The starting design is a 90-residue minibinder that rests its first and fourth helices against a WGR domain-containing protein from Agaricales.

Target sequence: MSSTKRSTKSGPKSRYQIIKDGWGSRTNFQYSYGLKMTPEDIEEGNRILEAFEEQEKLEWEEANKNK

Starting design: LSRILREAFRMFKRLLNRIQRRNARKKGLPKLSEEILRRFRRRLEAIAAGDPEVLEELEEDAEEIMKYVDPQTRHDLRMAFKILRHQVAA

Backbone model:
């Protein structure tokens, strides 16, 4: 009989967690990098967050490698 | 240049403008050296032009800059450097 097991940590930090840990809010994140809350600047912020998400993924993969 | 690298340069440009603005607010206090800020901008432009060897010197300038800025600005610089280092190494 195989047991159902939950995965451990689901992966690297989410975008929400990245923003909260680093800036507290999306608005603060935008202002730190000179972005407004317009749709175009939100899209630019999303591109920056994609780069941060990639870095979180790499760091999570390296941490998983130790175990 | 990749779009991600272009975003990193825009992030640095905006951060440097903020640093200069806050440095001007100090009114008569020892100021962050204008020479370090100008050198940082020149080296950033050199990386954008395809000369990644200056990245170590850029990081040294940033460490000096970080002594003169608030903790949030230090965090913002470090996060921008995370992107830049990855893009230059890739």
């Amino acid at each position: 009989m195989s047991s159902t097991k939950r995965s451990t940590k689901s992966g690297p930090k989410s975008r929400y967690q990245i923003i909260k840990d680093g800036w507290g809010s999306r608005t603060n994140f935008q202002y730190s990098y000179g972005l407004k809350m317009t749709p175009e600047d939100i899209e630019e912020g999303n591109r920056i967050l994609e780069a941060f998400e990639e870095q979180e993924k790499l760091e999570w993969e390296e941490a998983n490698k130790n175990k | 240049l990749s779009r991600i690298l272009r975003e990193a340069f825009r992030m640095f440009k905006r951060l440097l403008n903020r640093i200069q603005r806050r440095n001007a607010r100090k009114k008569g206090l020892p100021k962050l050296s204008e020479e370090i800020l100008r050198r940082f901008r020149r080296r950033l432009e050199a990386i954008a032009a395809g000369d990644p060897e200056v990245l170590e010197e850029l990081e040294e300038d940033a460490e000096e800059i970080m002594k003169y800025v608030d903790p949030q600005t230090r965090h913002d610089l470090r996060m921008a450097f995370k992107i830049l280092r990855h893009q230059v190494a890739a």

From helix 1, the binder's Met11 lies against the target's Tyr33, Ile48 and Phe52, while its Arg10 forms a salt bridge with the target's Glu44. Helix 4 runs from the target's Gly22 and Trp23, across Phe52, to Glu59. All structures and binding effects here are computed estimates that await testing at the bench. Mutated residues belong to the binder, and the partners they touch to the target.

The first mutant carries p.Gln72Leu in helix 4, where glutamine hydrogen-bonds to the backbone of Gly22. Swapping in leucine is predicted to leave a weaker binder. Leucine rests on Ser32 instead, and the binder's Arg14 loses contact with Tyr33. A hydrocarbon may suit this polar edge poorly.

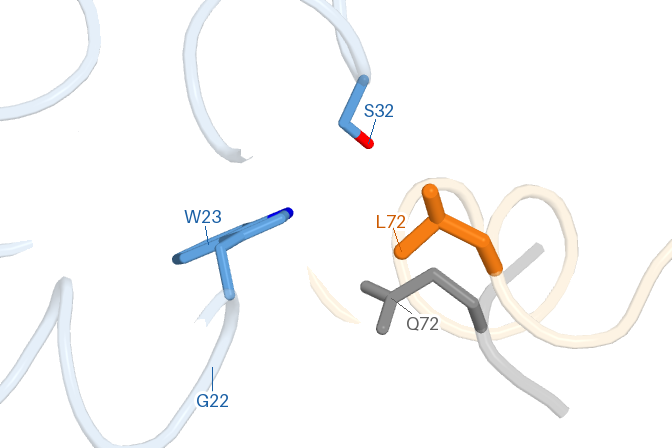
The p.Gln72Leu site beside target Gly22, Trp23 and Ser32, with the old side chain gray, the new one orange and target residues blue. Throughout, dashed lines are the polar contacts of just the one model drawn; the description keeps to bonds found in a majority of the models.

Nearby, p.His75Phe replaces a histidine that lies on Gly22 and Trp23 and hydrogen-bonds to the Gly22 backbone. The mutation probably improves predicted binding, and this mutant becomes the best design so far. Phenylalanine keeps both packing partners without the hydrogen bond, and the binder's Glu7 gains a salt bridge with Arg47. A nonpolar ring plausibly fits better against tryptophan.

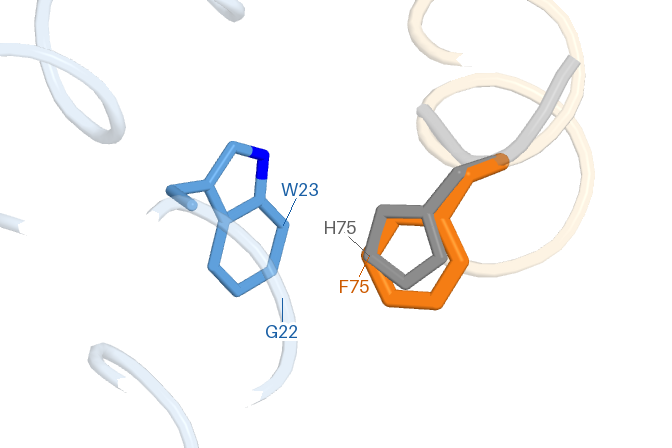
The p.His75Phe site with target Gly22 and Trp23.

In helix 1, p.Arg14Gln alters an arginine that now lies along Tyr33 and Gly34 and pairs with Glu44. What is modeled here appears to impair binding severely. No reliable pose emerges, perhaps because glutamine lacks both the reach and the charge of arginine.

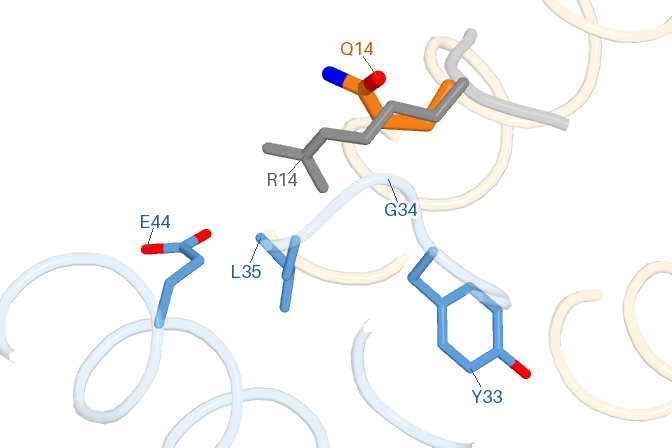
The p.Arg14Gln site with target Tyr33, Gly34, Leu35 and Glu44.

The mutation p.Asp76Val removes a helix 4 aspartate that hydrogen-bonds to Trp23 and Ser32, with packing and a backbone hydrogen bond to Tyr33. It appears highly detrimental to predicted binding. The binder cannot be placed with confidence, possibly because a valine side chain offers these polar partners no hydrogen bond.

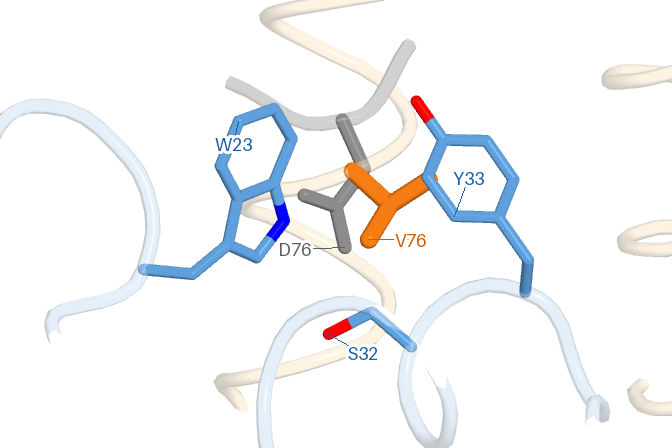
The p.Asp76Val site with target Trp23, Ser32 and Tyr33.

Next, p.Asp76Tyr changes the same aspartate, together with p.Glu7Gln in helix 1, where glutamate touches Glu44 and Ile48 and pairs with Arg47. The pair is expected to make the design bind far worse. The pose is again uncertain. Tyrosine may crowd the aspartate's site, although the two mutations cannot be judged separately.

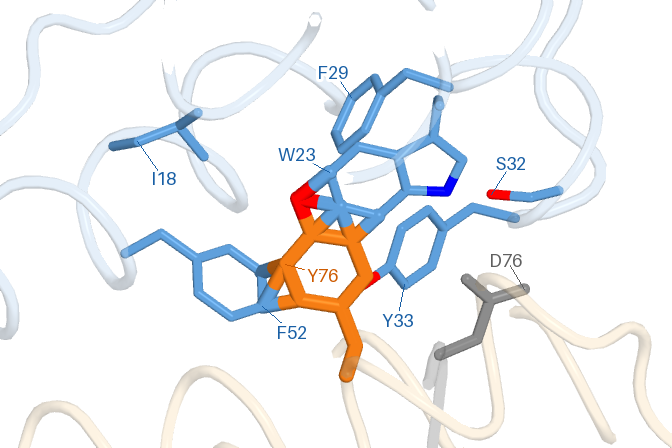
The p.Asp76Tyr site with target residues including Trp23, Ser32, Tyr33 and Phe52.

Another mutant combines p.Glu7Thr with p.Ala80Thr. Glu7 pairs with Arg47 but sits near the like-charged Glu44, while Ala80, in helix 4, only grazes Tyr33. Against this target, the combination makes for a better predicted binder and becomes the best design so far. Thr7 packs against Ile48 and Ala51, and Thr80 hydrogen-bonds to Tyr33. Relief of charge repulsion and the new hydrogen bond may both help, but neither mutation is tested alone.

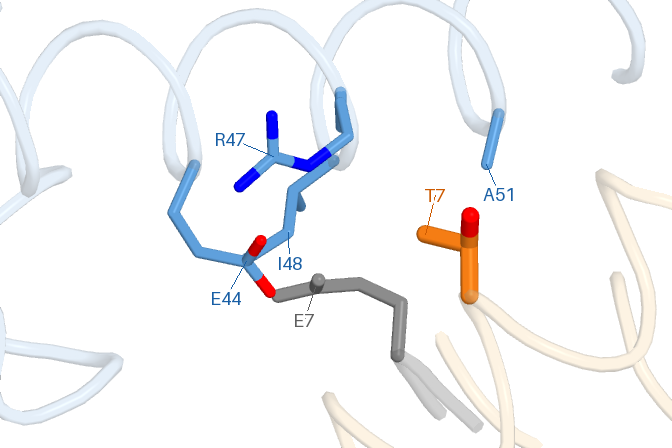
The p.Glu7Thr site with target Glu44, Arg47, Ile48 and Ala51.

On this background, p.Asp76Asn neutralizes the aspartate that bonds to Trp23 and Ser32 and touches Tyr33. Swapping in asparagine is predicted to leave a much weaker binder. Yet it keeps those contacts, adding packing on Trp23 and a hydrogen bond to the Ser32 backbone. The binder's Arg14 leaves Tyr33, but the contacts do not clearly explain so large a decline.

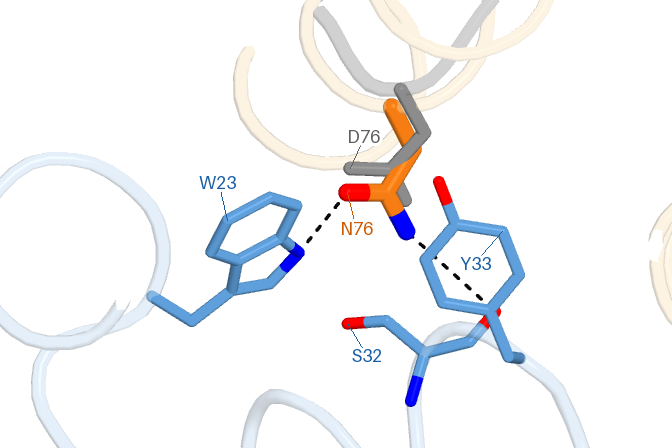
The p.Asp76Asn site with target Trp23, Ser32 and Tyr33.

The mutations p.Arg18Pro and p.Ile83Val replace a helix 1 arginine that brushes Tyr31 and Ser32 and a helix 4 isoleucine seated on Ala51, Phe52 and Gln55. Together they probably impair binding greatly in the model. The pose shifts, Pro18 has no lasting contact, Val83 misses Ala51, and the binder's Met11 loses Ile48. Proline may distort the helix, and the shorter valine may loosen the packing.

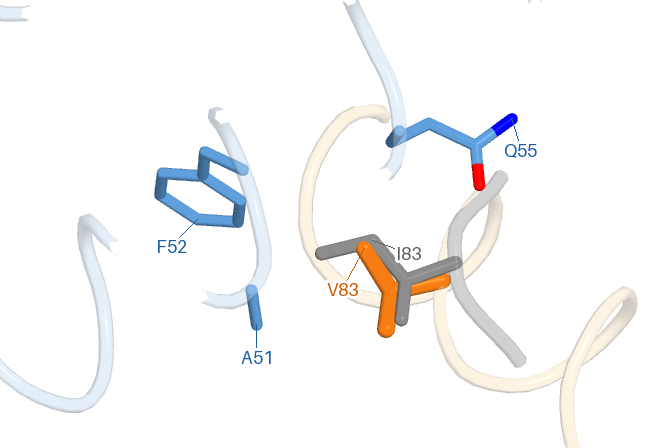
The p.Ile83Val site with target Ala51, Phe52 and Gln55.

In helix 2, p.Glu45Asp shortens a residue with no stable target contact. The modeled change appears to leave binding essentially unaffected. Aspartate also stays clear of the target and keeps the same charge, which likely explains the tolerance.

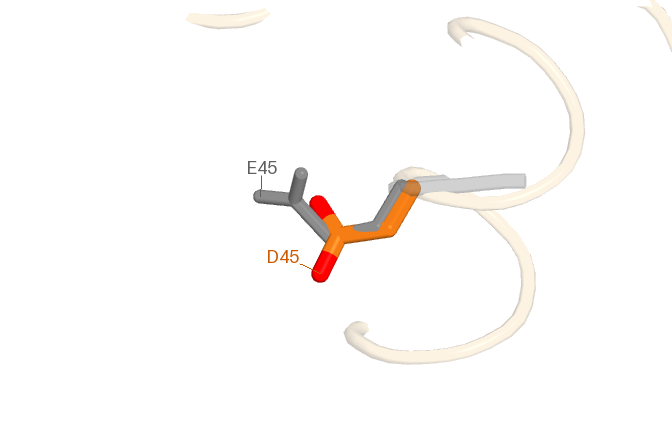
The p.Glu45Asp site, with no target residue near enough to draw.

The mutation p.Met11Glu introduces a charge where methionine lies against Tyr33, Ile48 and Phe52. It appears detrimental to predicted binding. The binder adopts a different pose, in which glutamate retains only Tyr33. Burying a carboxylate in this hydrophobic patch is probably too costly.

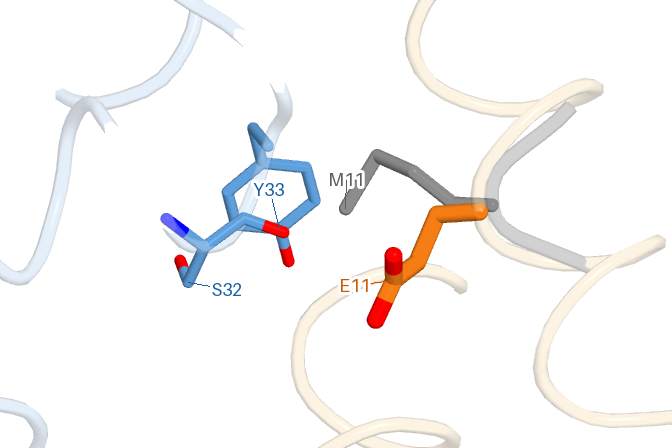
The p.Met11Glu site with target Ser32 and Tyr33, the old binder overlaid on the new pose.

Further along helix 1, p.Asn17Asp and p.Arg18Val alter an asparagine with no persistent partner and the arginine skimming Tyr31 and Ser32. The pair is expected to make the design bind much as before. Asp17 remains free, and Val18 lightly touches Ser32, Tyr33 and Gly34. The binder's Arg14 trades its Tyr33 and Gly34 contacts for a salt bridge with Glu44, which may compensate.

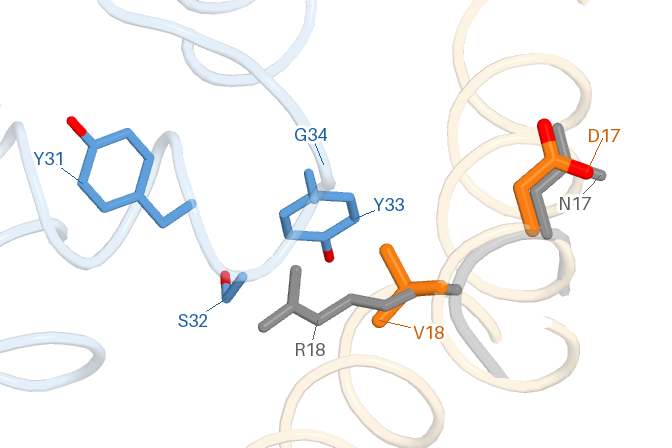
The p.Arg18Val and p.Asn17Asp sites with target Tyr31, Ser32, Tyr33 and Gly34.

A further mutant joins p.Arg18Val, at that peripheral arginine, to p.Asp76Asn, at the aspartate bonded to Trp23 and Ser32. Against the target, this makes for a roughly unchanged binder by prediction. Asn76 makes the same contacts as in the single mutant, Val18 stays marginal, and the binder's Arg14 moves to Glu44. That salt bridge might offset a cost of asparagine, but the link is uncertain.

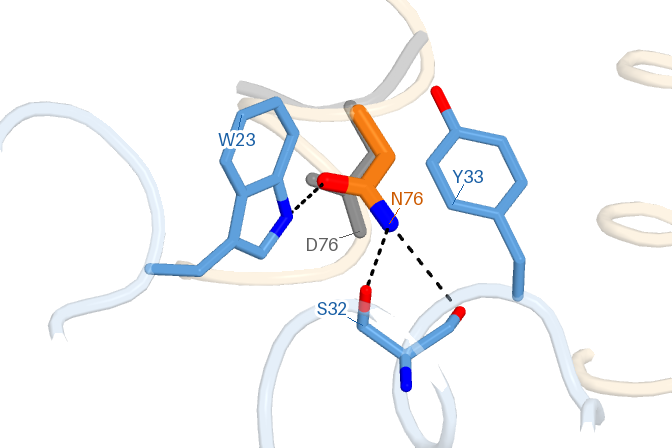
The p.Asp76Asn site with target Trp23, Ser32 and Tyr33.

The mutations p.Arg14Lys and p.His86Phe act on both interface helices. Arg14 lies on Tyr33 and Leu35 and bonds to the Gly34 backbone, while His86 bonds to Gln55 and touches Leu58. Swapping in both is predicted to leave a weaker binder. Lys14 keeps the packing and pairs with Glu44, and Phe86 rests on Gln55 and Leu58. Each gives up a hydrogen bond, and either substitution could be responsible.

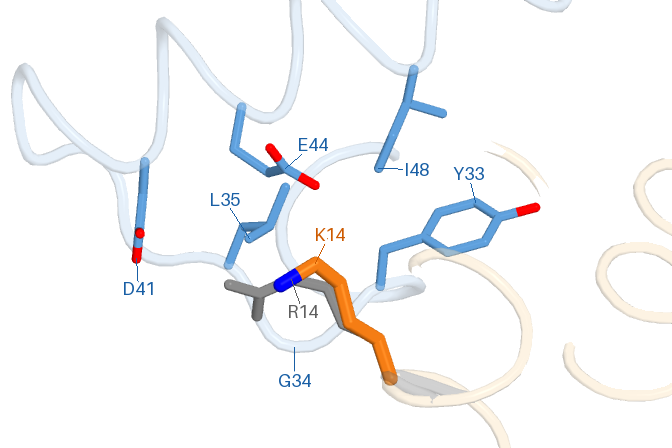
The p.Arg14Lys site with target residues including Tyr33, Gly34, Leu35 and Glu44.

With p.Met11Tyr and p.Arg18Met, the methionine on Tyr33, Ile48 and Phe52 changes alongside the arginine at the edge of Tyr31 and Ser32. The pair probably impairs modeled binding severely. No dependable pose is found. Since position 18 accepts valine, a rigid tyrosine crowding position 11 is the likelier cause, though this is not isolated.

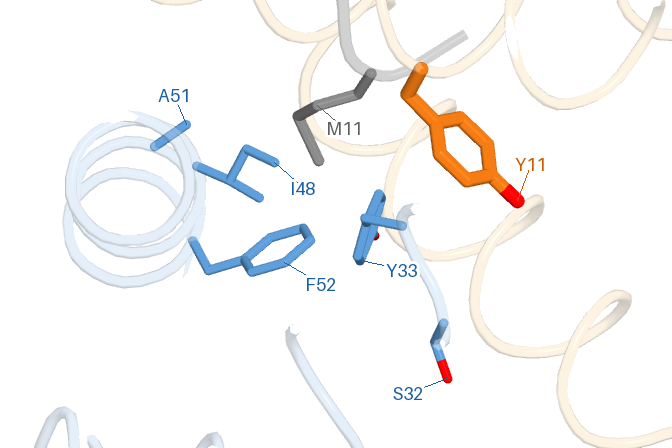
The p.Met11Tyr site with target Ser32, Tyr33, Ile48, Ala51 and Phe52.

The charge reversals p.Arg38Asp in helix 2 and p.Lys67Glu in helix 3 affect residues without steady target partners. As modeled, they appear to leave binding about the same. Neither new residue engages the target, which probably accounts for the result, although the binder's Asp76 stops packing on Tyr33.

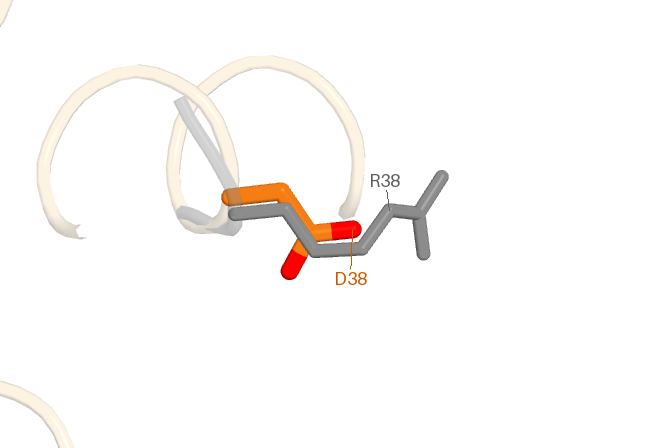
The p.Arg38Asp site, with no target residue within drawing range.

In helix 4, p.Met79Phe replaces a methionine resting on Phe52. It appears strongly detrimental to predicted binding. Phenylalanine still touches Phe52, while the binder's Arg14 exchanges its bond to Gly34 for a salt bridge with Glu44. These contacts leave the size of the effect unexplained, though a rigid ring may fit less well than a flexible chain.

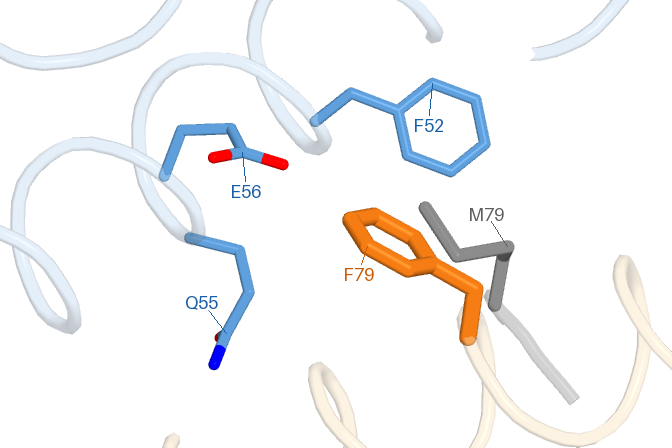
The p.Met79Phe site with target Phe52, Gln55 and Glu56.

The mutations p.Arg10Phe and p.Leu15Phe put rings into helix 1, where Arg10 pairs with Glu44 near the like-charged Arg47, and Leu15 leans on Tyr33. They are expected to make the design bind far worse. The complex has no trustworthy pose. Loss of the salt bridge, crowding at Tyr33, or both could be the cause.

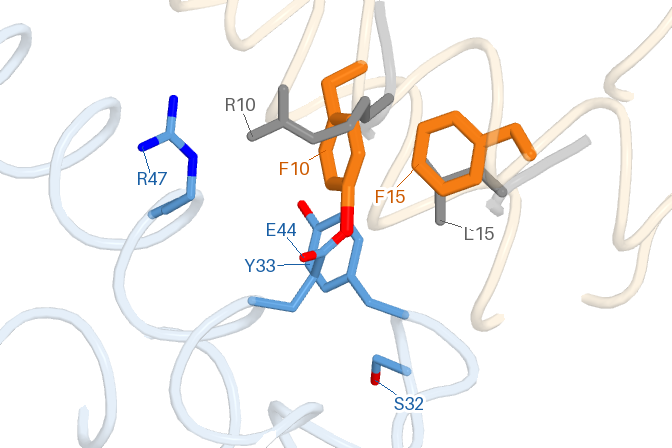
The p.Arg10Phe and p.Leu15Phe sites with target Ser32, Tyr33, Glu44 and Arg47.

Another mutant carries p.Ile4Val, at a helix 1 contact with Ala51, and p.Gln72Arg, at the glutamine bonded to the Gly22 backbone. Against the target, this makes for a worse predicted binder. Both contacts survive. The binder's Asp76 loses its packing on Tyr33, but that loss is harmless elsewhere, so the contacts give no clear reason.

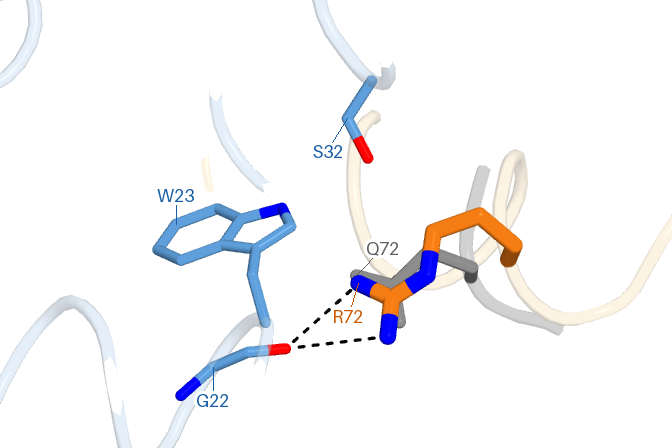
The p.Gln72Arg site with target Gly22, Trp23 and Ser32.

In helix 4, p.Arg74Ala removes an arginine with no regular target contact, while p.Asp76Asn again alters the partner of Trp23 and Ser32. Swapping in both is predicted to leave an about equally good binder. Ala74 makes no steady contact, Asn76 keeps its hydrogen bonds, and the binder's Gln72 moves from Gly22 to Ser32. Asparagine's effect thus seems to depend on context, and the Gly22 bond looks dispensable here.

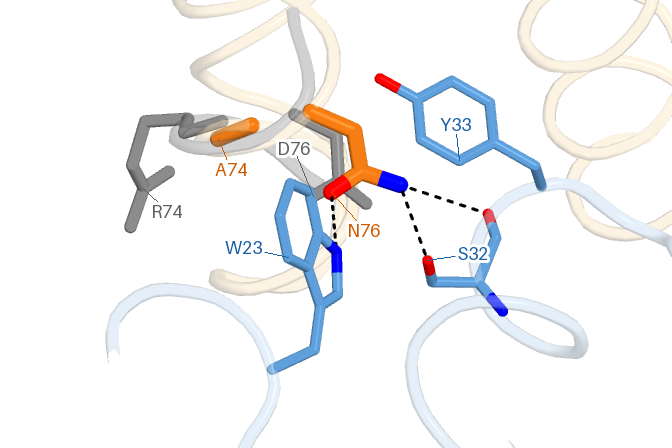
The p.Asp76Asn and p.Arg74Ala sites with target Trp23, Ser32 and Tyr33.

The best design overall carries p.Glu7Thr, p.His75Phe and p.Ala80Thr. It is predicted to bind far better than the starting design, with a confidently modeled interface.

Final design: LSRILRTAFRMFKRLLNRIQRRNARKKGLPKLSEEILRRFRRRLEAIAAGDPEVLEELEEDAEEIMKYVDPQTRFDLRMTFKILRHQVAA

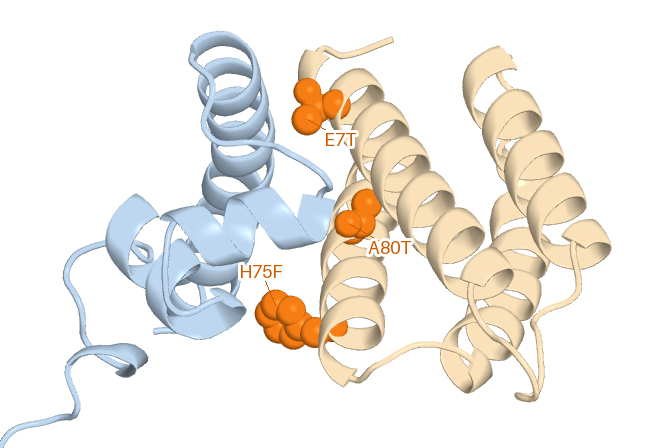
The whole final complex, with the target pale blue, the binder pale orange and side chains that differ from the start as orange spheres.

The predictions favor a binder that covers the target's Tyr33, Ile48, Ala51 and Phe52 with nonpolar side chains of moderate size: methionine at binder positions 11 and 79, leucine at 15 and isoleucine at 83. They favor phenylalanine at 75 against the target's Trp23, and threonines at 7 and 80 as a pair, one packing and the other bonding to the target's Tyr33. Position 76 calls for a small polar side chain bonded to the target's Trp23 and Ser32, with aspartate safer than asparagine. Arginine is preferred at 14 and glutamine at 72, while Arg10, Lys82 and His86 supply polar links to the target's Glu44, Glu59 and Gln55, respectively.

The predictions argue against a negative charge at 11, a ring at 79, valine at 76 and glutamine at 14. With less certainty, because the evidence comes from paired mutations, they also disfavor rings at 10, 11, 15 and 76 and proline within helix 1. The mutations examined in helices 2 and 3, away from the target, make little predicted difference.